# Mutating a nanobody against an Enterobacterales acetyltransferase

The target was an acetyltransferase from Enterobacterales, possibly one domain of it.

Target sequence: MSIIEIIKEFKLNPGLKSKLAVFFFRLATYHANSNIILYPFTLFFLLMHKIFNELIFGVEISYKAKIGNGFVIWHAYSVVISSRCSIGKNFHIRQCCTCGANRSLGAGVVRIGDNVSMGANSCILGDDIAIGNNVKLGAGVILMKDVPDDSIIIGHKPIIKNANGDIIS

Starting nanobody, numbered sequentially along the chain: QVQLQESGGGLVQAGGSLRLSCAASGSISSFLLMGWYRQAPGKQRELVAVINNVGTGYADSVKGRFTISRDNAKNTVYLQMDSLRPEDTAVYYCNALEVLFGTLSYWGQGTQVTVSS

Computed backbone of the complex, before any changes:
Amino acid sequence: MSIIEIIKEFKLNPGLKSKLAVFFFRLATYHANSNIILYPFTLFFLLMHKIFNELIFGVEISYKAKIGNGFVIWHAYSVVISSRCSIGKNFHIRQCCTCGANRSLGAGVVRIGDNVSMGANSCILGDDIAIGNNVKLGAGVILMKDVPDDSIIIGHKPIIKNANGDIIS
Amino acid sequence: QVQLQESGGGLVQAGGSLRLSCAASGSISSFLLMGWYRQAPGKQRELVAVINNVGTGYADSVKGRFTISRDNAKNTVYLQMDSLRPEDTAVYYCNALEVLFGTLSYWGQGTQVTVSS
């Protein structure tokens, strides 16, 4: 991504923590193809990403993950995005989300289209799954299969019982 | 440094049930995600079920037969396996993901489940 696009993305993010999280991630992505002249500078960017994002904020986004422009993190805390994720433009993710395969899973790729949003505590997990464009995951949804464009995934509604055990929801 | 220990595996006839347990040496309420994986001989390790603080997820091959649950007071995650089939024969592993000073992934040693016809 160009520096101009990075600055535009920085302005899209809410609050200082999310702004820094996305900014350090984007600078760290330059290290993936660093040459001998740029290596000290891009290594510094990678170190800032690991110190602030991974160690301090609890935001572990692989610097090798492919995420399109317009990336927004709401409440930058406890976010995991693996290197096996390929994500389109305008991706929105909230706190306590996991996207991509576990570190010990196979070589599968998680493909995510444009304009996808992940609600708090939601997960996209599995090998070789495809998430379409304009998909919205509700809070707490654990998605482990392909989803077509324009889908809205909603979790189970709570069951509310009174003190006698009668359902009142 | 958290340790995970699986138990409850064994030999069972097809159609039977088993309950696997994964005891953690520390609080499980701080984990971002916990789950069960399995590996049959000659196959890759595959995701079976996952649980976080708000919901659960299952692989299609086990949906409706397996139930993942947790007991925070006992720091234990369970996998209730019903209507077992010979193809469920595998070593079952517990996994936990924690985001504290970086991302930490913990694995148990595994427990063998063998389903005979």
């Amino acid at each position: 991504m160009s520096i101009i696009e990075i600055i535009k993305e920085f302005k899209l993010n809410p609050g200082l923590k999310s702004k820094l999280a996305v900014f350090f991630f984007r600078l760290a992505t330059y290290h993936a193809n660093s040459n001998i002249i740029l290596y000290p500078f891009t290594l510094f960017f990678l170190l800032m990403h690991k110190i602030f994002n991974e160690l301090i904020f609890g935001v572990e986004i692989s610097y090798k993950a492919k995420i399109g422009n317009g990336f927004v993190i709401w409440h930058a805390y406890s976010v995991v995005i693996s290197s096996r994720c390929s994500i389109g433009k305008n991706f929105h993710i909230r706190q306590c989300c996991t996207c991509g395969a576990n570190r010990s899973l196979g070589a599968g790729v998680v493909r995510i289209g444009d304009n996808v949003s992940m609600g708090a505590n939601s997960c996209i997990l599995g090998d070789d799954i495809a998430i379409g464009n304009n998909v919205k995951l509700g809070a707490g949804v654990i998605l482990m299969k392909d989803v077509p464009d324009d889908s809205i995934i909603i979790g189970h509604k709570p069951i509310i019982k009174n003190a006698n055990g009668d359902i009142i929801s | 440094q958290v340790q995970l220990q699986e138990s409850g595996g064994g030999l069972v006839q097809a159609g039977g049930s088993l309950r696997l347990s994964c005891a953690a040496s520390g609080s499980i309420s701080s984990f971002l995600l916990m789950g069960w994986y399995r590996q049959a001989p000659g196959k890759q390790r595959e995701l079976v079920a996952v649980i976080n603080n708000v919901g659960t997820g299952y692989a299609d091959s086990v949906k409706g037969r397996f139930t993942i649950s947790r007991d925070n007071a006992k720091n234990t995650v369970y996998l209730q396996m019903d209507s077992l089939r010979p193809e469920d024969t595998a070593v079952y592993y517990c996994n936990a993901l924690e985001v504290l000073f970086g991302t930490l992934s913990y694995w148990g040693q595994g427990t063998q489940v063998t389903v005979s016809s």

All structures and binding outcomes here are predictions from modelled interfaces, not measurements.

## Round 1: N52S

The nanobody's N52, in CDR2, hydrogen-bonded to the backbone of target N121. Changing it to serine lowered predicted affinity, and the variant could not be placed reliably on the target. Serine is polar too, but may have been too short to reach that backbone. The starting sequence remained the working design.

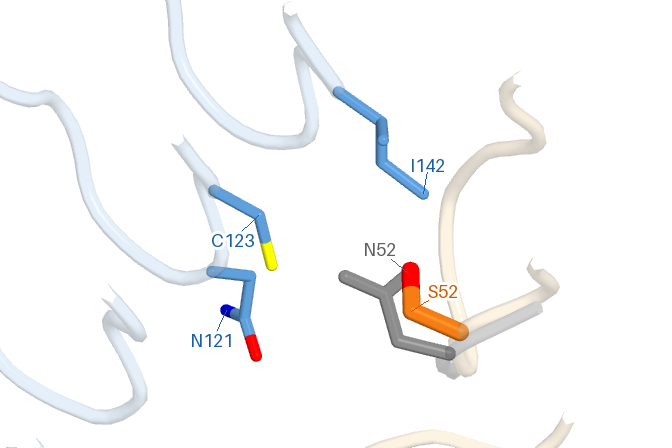
N52S near target N121, C123 and I142, with the old side chain gray, the new one orange and target residues blue. In every panel, a dashed line is a polar contact in that particular model; the text follows the consensus of the predictions, so the two can differ.

## Round 2: L32M

In CDR1, L32 rested against target V80 and C96. With methionine there, the design ranked far worse and had no dependable binding pose. Both side chains are hydrophobic, so the patch may need leucine's branched shape rather than a longer, more flexible chain.

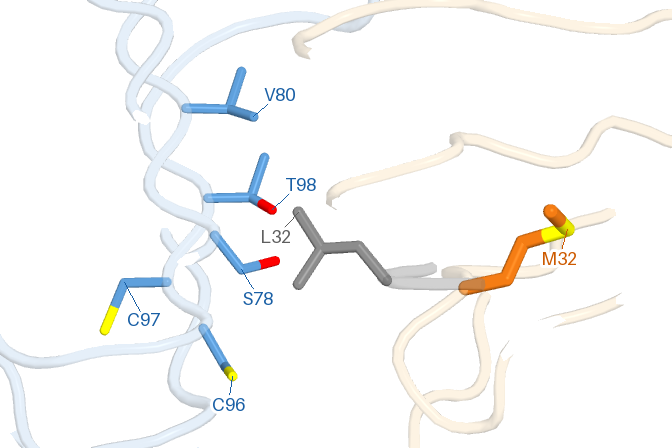
L32M laid onto the earlier design's pose, near target V80, C96 and T98.

## Round 3: N52Y and F101Y

Tyrosine replaced both N52, the hydrogen-bond partner of target N121, and CDR3's F101, which grazed the target helix at E54 and L55. Predicted affinity fell sharply, leaving the binding mode uncertain. A large ring at 52 probably could not reproduce asparagine's bond, although the extra hydroxyl at 101 may also have cost something.

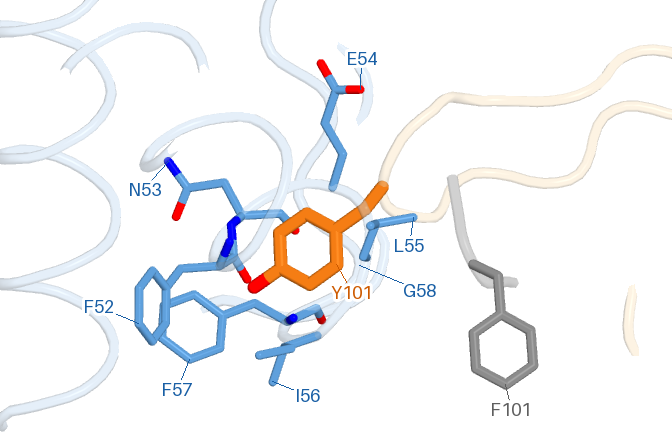
F101Y laid onto the earlier design's pose, beside target E54, L55 and their neighbours.

## Round 4: V54D

This mutation put aspartate in place of CDR2's V54, which sat against the target loop residues N121 and G140. The variant ranked far worse, with no trustworthy pose. Pressing a carboxylate against uncharged loops would strip away its water without supplying a counter-charge, a likely reason for the loss.

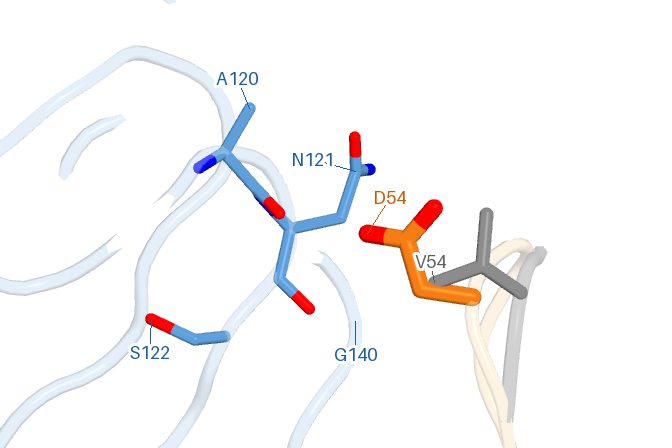
V54D laid onto the earlier design's pose, near target A120, N121, S122 and G140.

## Round 5: V99A and T103L

Two CDR3 residues changed together. V99 packed against target G58 and S78, while T103 leaned on target E60 and hydrogen-bonded to it through both backbone and side chain. Predicted affinity was much lower, and no convincing complex emerged. Alanine offers less packing surface and leucine lacks threonine's hydroxyl, so either could have been responsible.

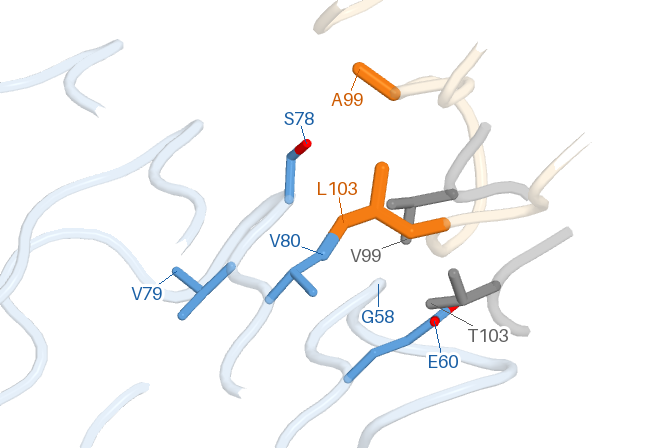
T103L and V99A near target G58, E60, S78 and V80.

## Round 6: L32V and L33N

Both CDR1 leucines were replaced: L32, which contacted target V80 and C96, and L33, which contacted target L125. The pair ranked far worse and left the nanobody's placement unresolved. Shortening one leucine and making the other polar plausibly weakened the hydrophobic contact, though their separate effects are unknown. The working design was still the starting sequence.

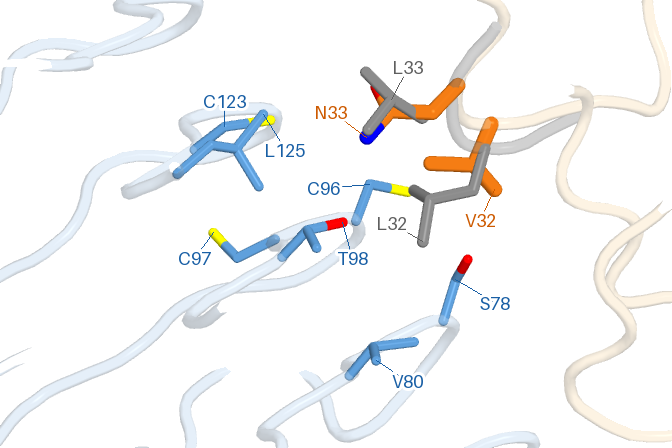
L32V and L33N laid onto the earlier design's pose, near target V80, C96 and L125.

## Round 7: E98Q

CDR3's E98, which had no persistent contact with the target, became glutamine. Predicted affinity rose, and E98Q joined the working design. Q98 made no lasting contact either, so contacts do not explain the gain. One possibility is that removing a negative charge helped a loop that bound near target E54 and E60.

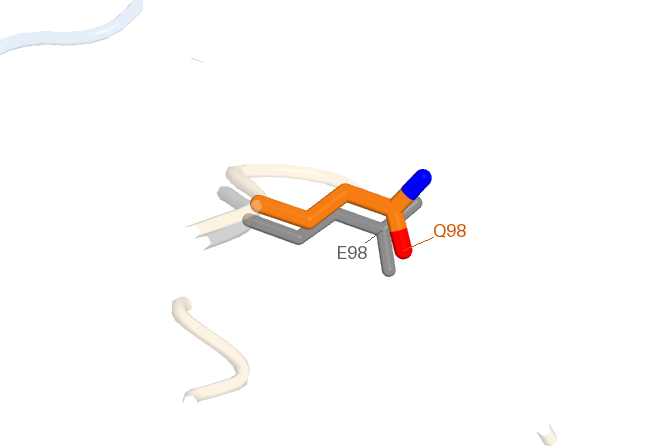
E98Q, with no target residue close enough to be drawn.

## Round 8: G102M and S105M

Methionine went into two CDR3 positions. G102 formed a backbone-to-backbone hydrogen bond with target E54, whereas S105 had no regular partner. The result ranked worse and was dropped.

The backbone bond was gone, with M102 only brushing target E54 and E60. M105 lightly touched target A101, and the nanobody's V99 lost its packing against target S78. Glycine may have allowed a close approach that methionine could not, but S105M could have contributed too.

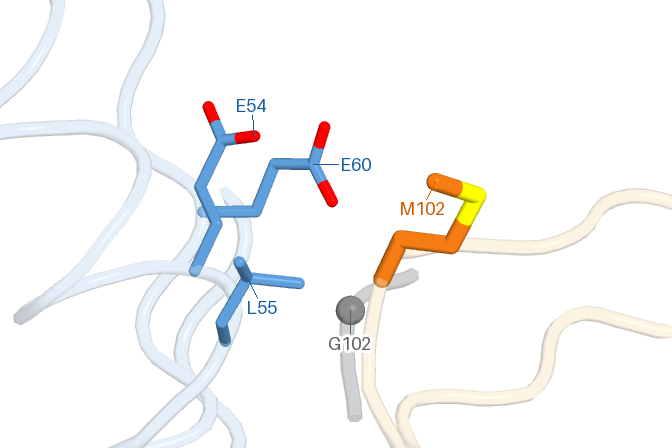
G102M beside target E54, L55 and E60.

## Round 9: N52P and S105E

Here proline replaced N52, which bonded to the backbone of target N121, and glutamate replaced the unengaged S105. Predicted affinity dropped steeply, and the pose could not be trusted. Proline cannot donate a hydrogen bond and restricts the backbone, which could have disturbed CDR2. The added negative charge in CDR3 was another possible cause.

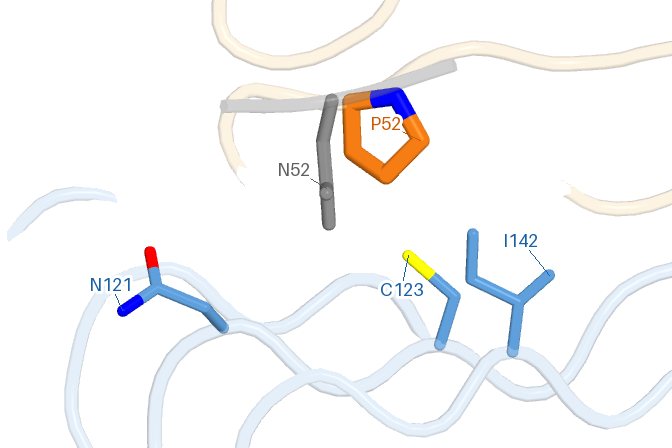
N52P near target N121, C123 and I142.

## Round 10: L97T

L97 in CDR3 made only glancing contact with the target strand residues V80 and T98. Threonine at this position ranked worse and was not kept. T97 had no steady contact at all, suggesting that even leucine's light hydrophobic touch had been useful.

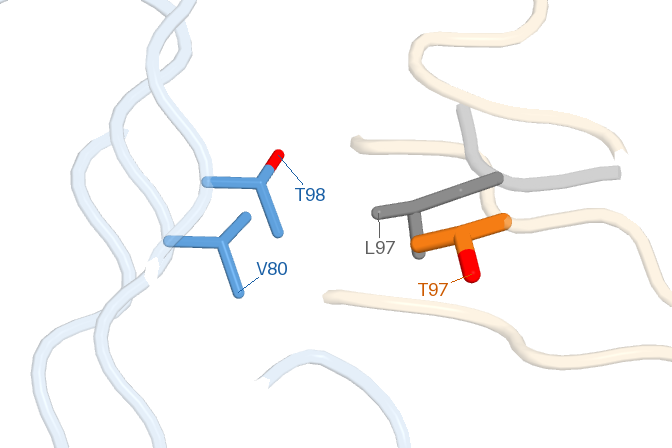
L97T near target V80 and T98.

## Round 11: G57R

CDR2's G57, just within reach of target I142 and M144, was changed to arginine. Predicted affinity was far lower, with no reliable docking arrangement. A long, charged side chain was probably hard to accommodate against this hydrophobic surface, and target K145 nearby may have added repulsion.

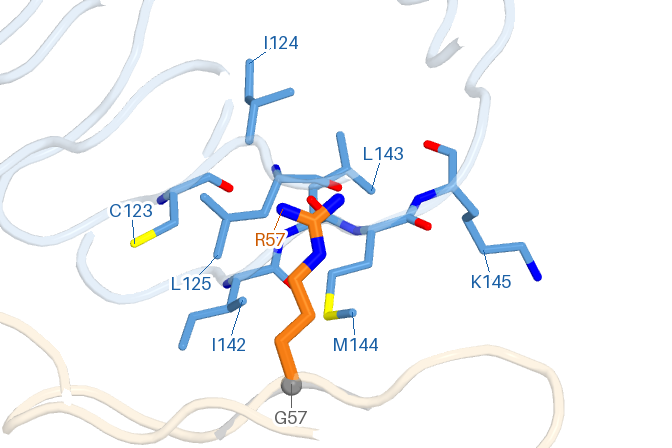
G57R laid onto the earlier design's pose, near target L125, I142, M144 and K145.

## Round 12: G55K

Lysine replaced another CDR2 glycine, G55, which skimmed target G140 and I142. The design ranked far worse, and its position on the target was uncertain. There may have been no room for lysine, or the loop may have needed backbone angles that glycine adopts most easily.

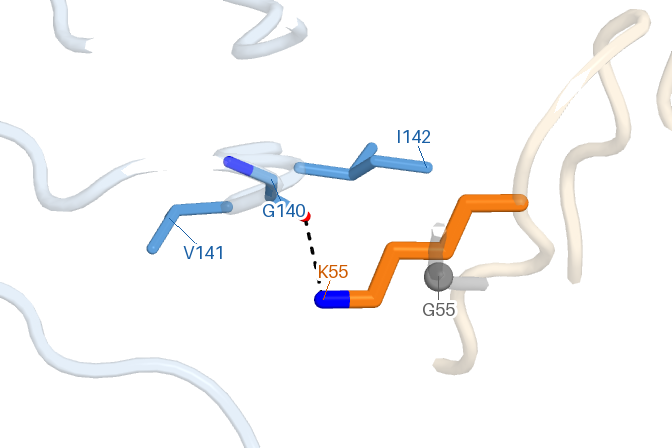
G55K near target G140, V141 and I142.

## Round 13: A59I

A59, at the end of CDR2, lightly contacted target M144 and was enlarged to isoleucine. Predicted affinity was essentially unchanged, so the working design still carried only E98Q. I59 touched the same methionine just as lightly, suggesting that the position tolerated bulk but offered no pocket for it to fill.

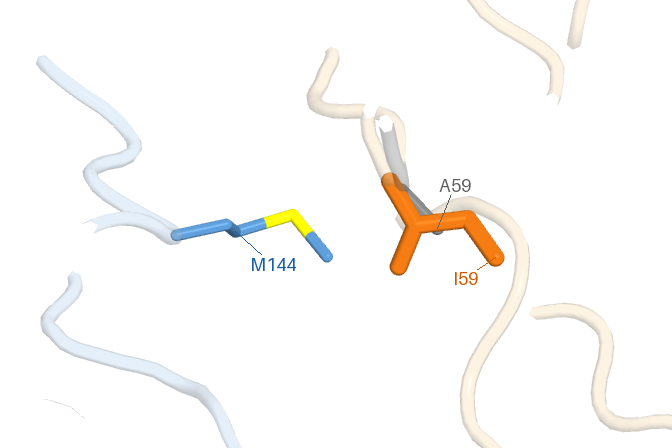
A59I beside target M144.

## Round 14: A59R and S105N

Arginine replaced A59, at the fringe of target M144, and asparagine replaced S105, which had no consistent contact. This combination ranked better, and both mutations were carried forward.

R59 grazed target D127 as well as M144, and N105 reached target N102 and S104 lightly. The nanobody's V99 stopped packing against target S78, so that contact appeared dispensable. Attraction between R59 and the acidic D127 may have helped, as may an amide facing a polar loop, but neither mutation was tested alone.

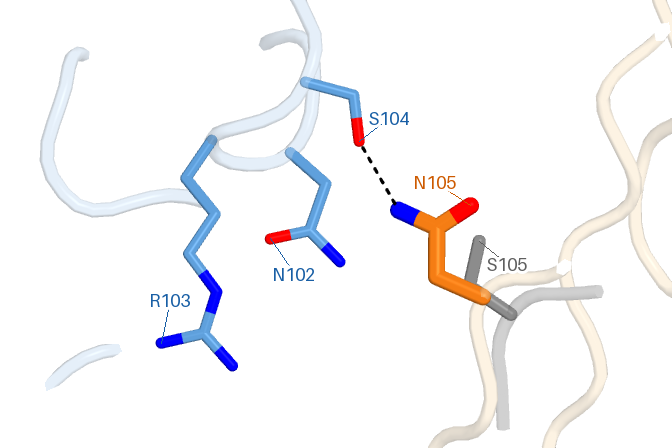
S105N near target N102, R103 and S104.

## Round 15: V50T

CDR2's V50 packed against target L125 and I142. Swapping it for the similarly shaped threonine gave lower predicted affinity, and valine stayed. T50 kept both contacts, and the nanobody's N95 even gained a hydrogen bond to target N102. The likely cost was placing a hydroxyl against two hydrophobic side chains that could not hydrogen-bond to it.

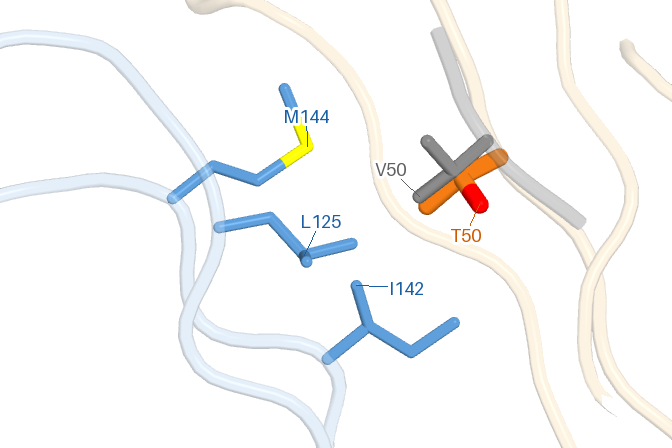
V50T near target L125, I142 and M144.

## Round 16: N53R and L104F

Neither N53 in CDR2 nor L104 in CDR3 touched the target consistently. With arginine and phenylalanine in their places, the design ranked better, and both entered the working design.

R53 just reached target C96, F104 remained without a stable partner, and the framework residue L47 lost its packing against target L125. These contacts do little to explain the gain or to show which mutation supplied it.

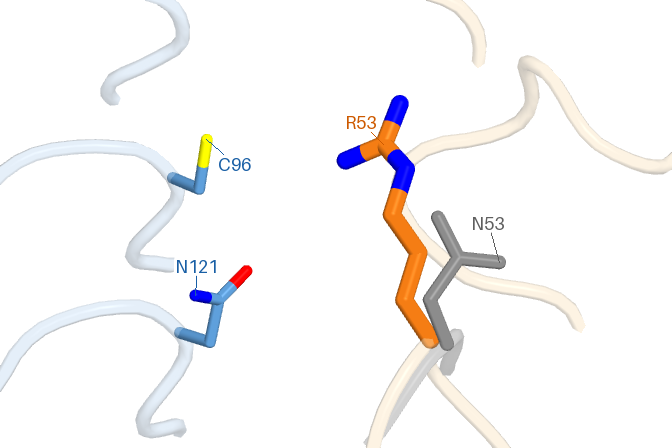
N53R near target C96 and N121.

## Round 17: G102L

Leucine replaced G102, whose backbone bonded to that of target E54. Predicted affinity fell a long way, and the mutation was discarded. L102 packed against target L55, but the backbone hydrogen bond disappeared. The new hydrophobic contact apparently could not make up for losing glycine's close fit to the helix.

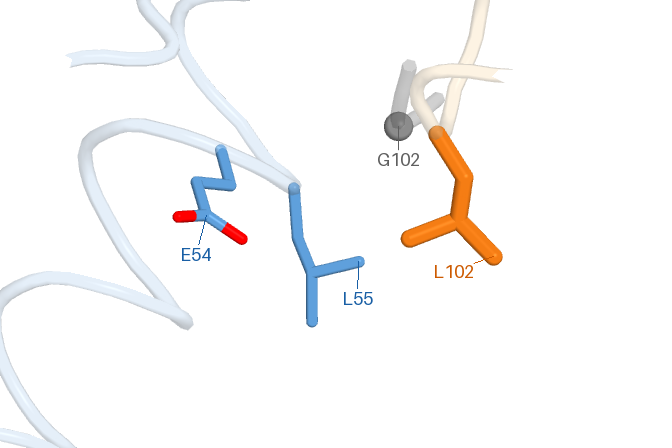
G102L beside target E54 and L55.

## Round 18: G102R

Arginine was tried at the same glycine, again starting with the backbone bond to target E54 in place. It ranked far worse, and G102 was retained. R102 only brushed target E54 and L55, forming neither the backbone bond nor a salt bridge. Methionine, leucine and arginine had all lost that bond, which points to a steric or backbone requirement for glycine.

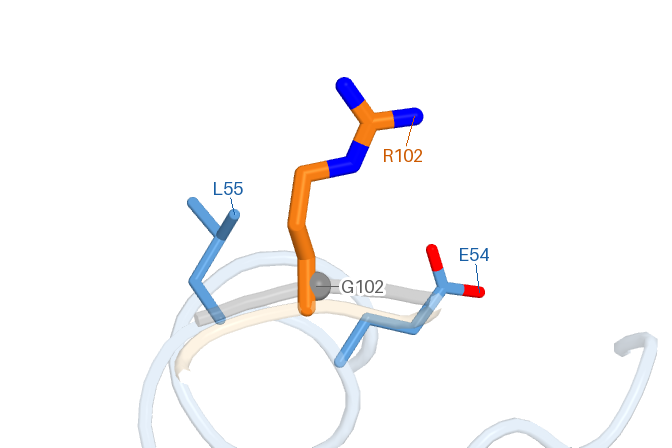
G102R beside target E54 and L55.

## The final design

The best design came from round 16 and carried N53R, A59R, E98Q, L104F and S105N. It ranked far better than the start, although its predicted interface was only moderately confident.

Final sequence: QVQLQESGGGLVQAGGSLRLSCAASGSISSFLLMGWYRQAPGKQRELVAVINRVGTGYRDSVKGRFTISRDNAKNTVYLQMDSLRPEDTAVYYCNALQVLFGTFNYWGQGTQVTVSS

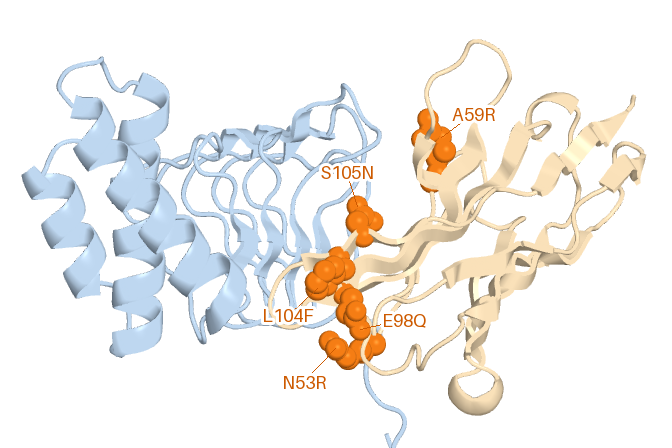
The whole final complex, with the target pale blue, the nanobody pale orange and side chains that differ from the start as orange spheres.

## What this target wants from a binder

The predictions favored keeping the nanobody's hydrophobic contacts: L32 on target C96, L33 on target L125, V50 on target L125 and I142, V54 on target N121 and G140, L97 on target V80, and V99 on target G58. Single mutations supported leucine at 32 and nonpolar side chains at 50, 54 and 97. L33 and V99 were changed only in pairs, so the case for them was weaker.

They also favored specific hydrogen-bond partners: the nanobody's N52 for the backbone of target N121, G102 for the backbone of target E54 and, on paired evidence only, T103 for target E60. In the final model, the nanobody's N105 hydrogen-bonded to target N102, its Y37 packed on that same residue, its L47 packed on target M144, and its D60 formed a salt bridge with target K145. The last three positions were never mutated.

The predicted gains came at nanobody positions with little or no initial contact: neutral glutamine at 98, R59 together with N105, and R53 together with F104. The predictions argued against polar or charged groups on the hydrophobic patches, long basic side chains in place of G55 or G57, and bulky replacements for G102.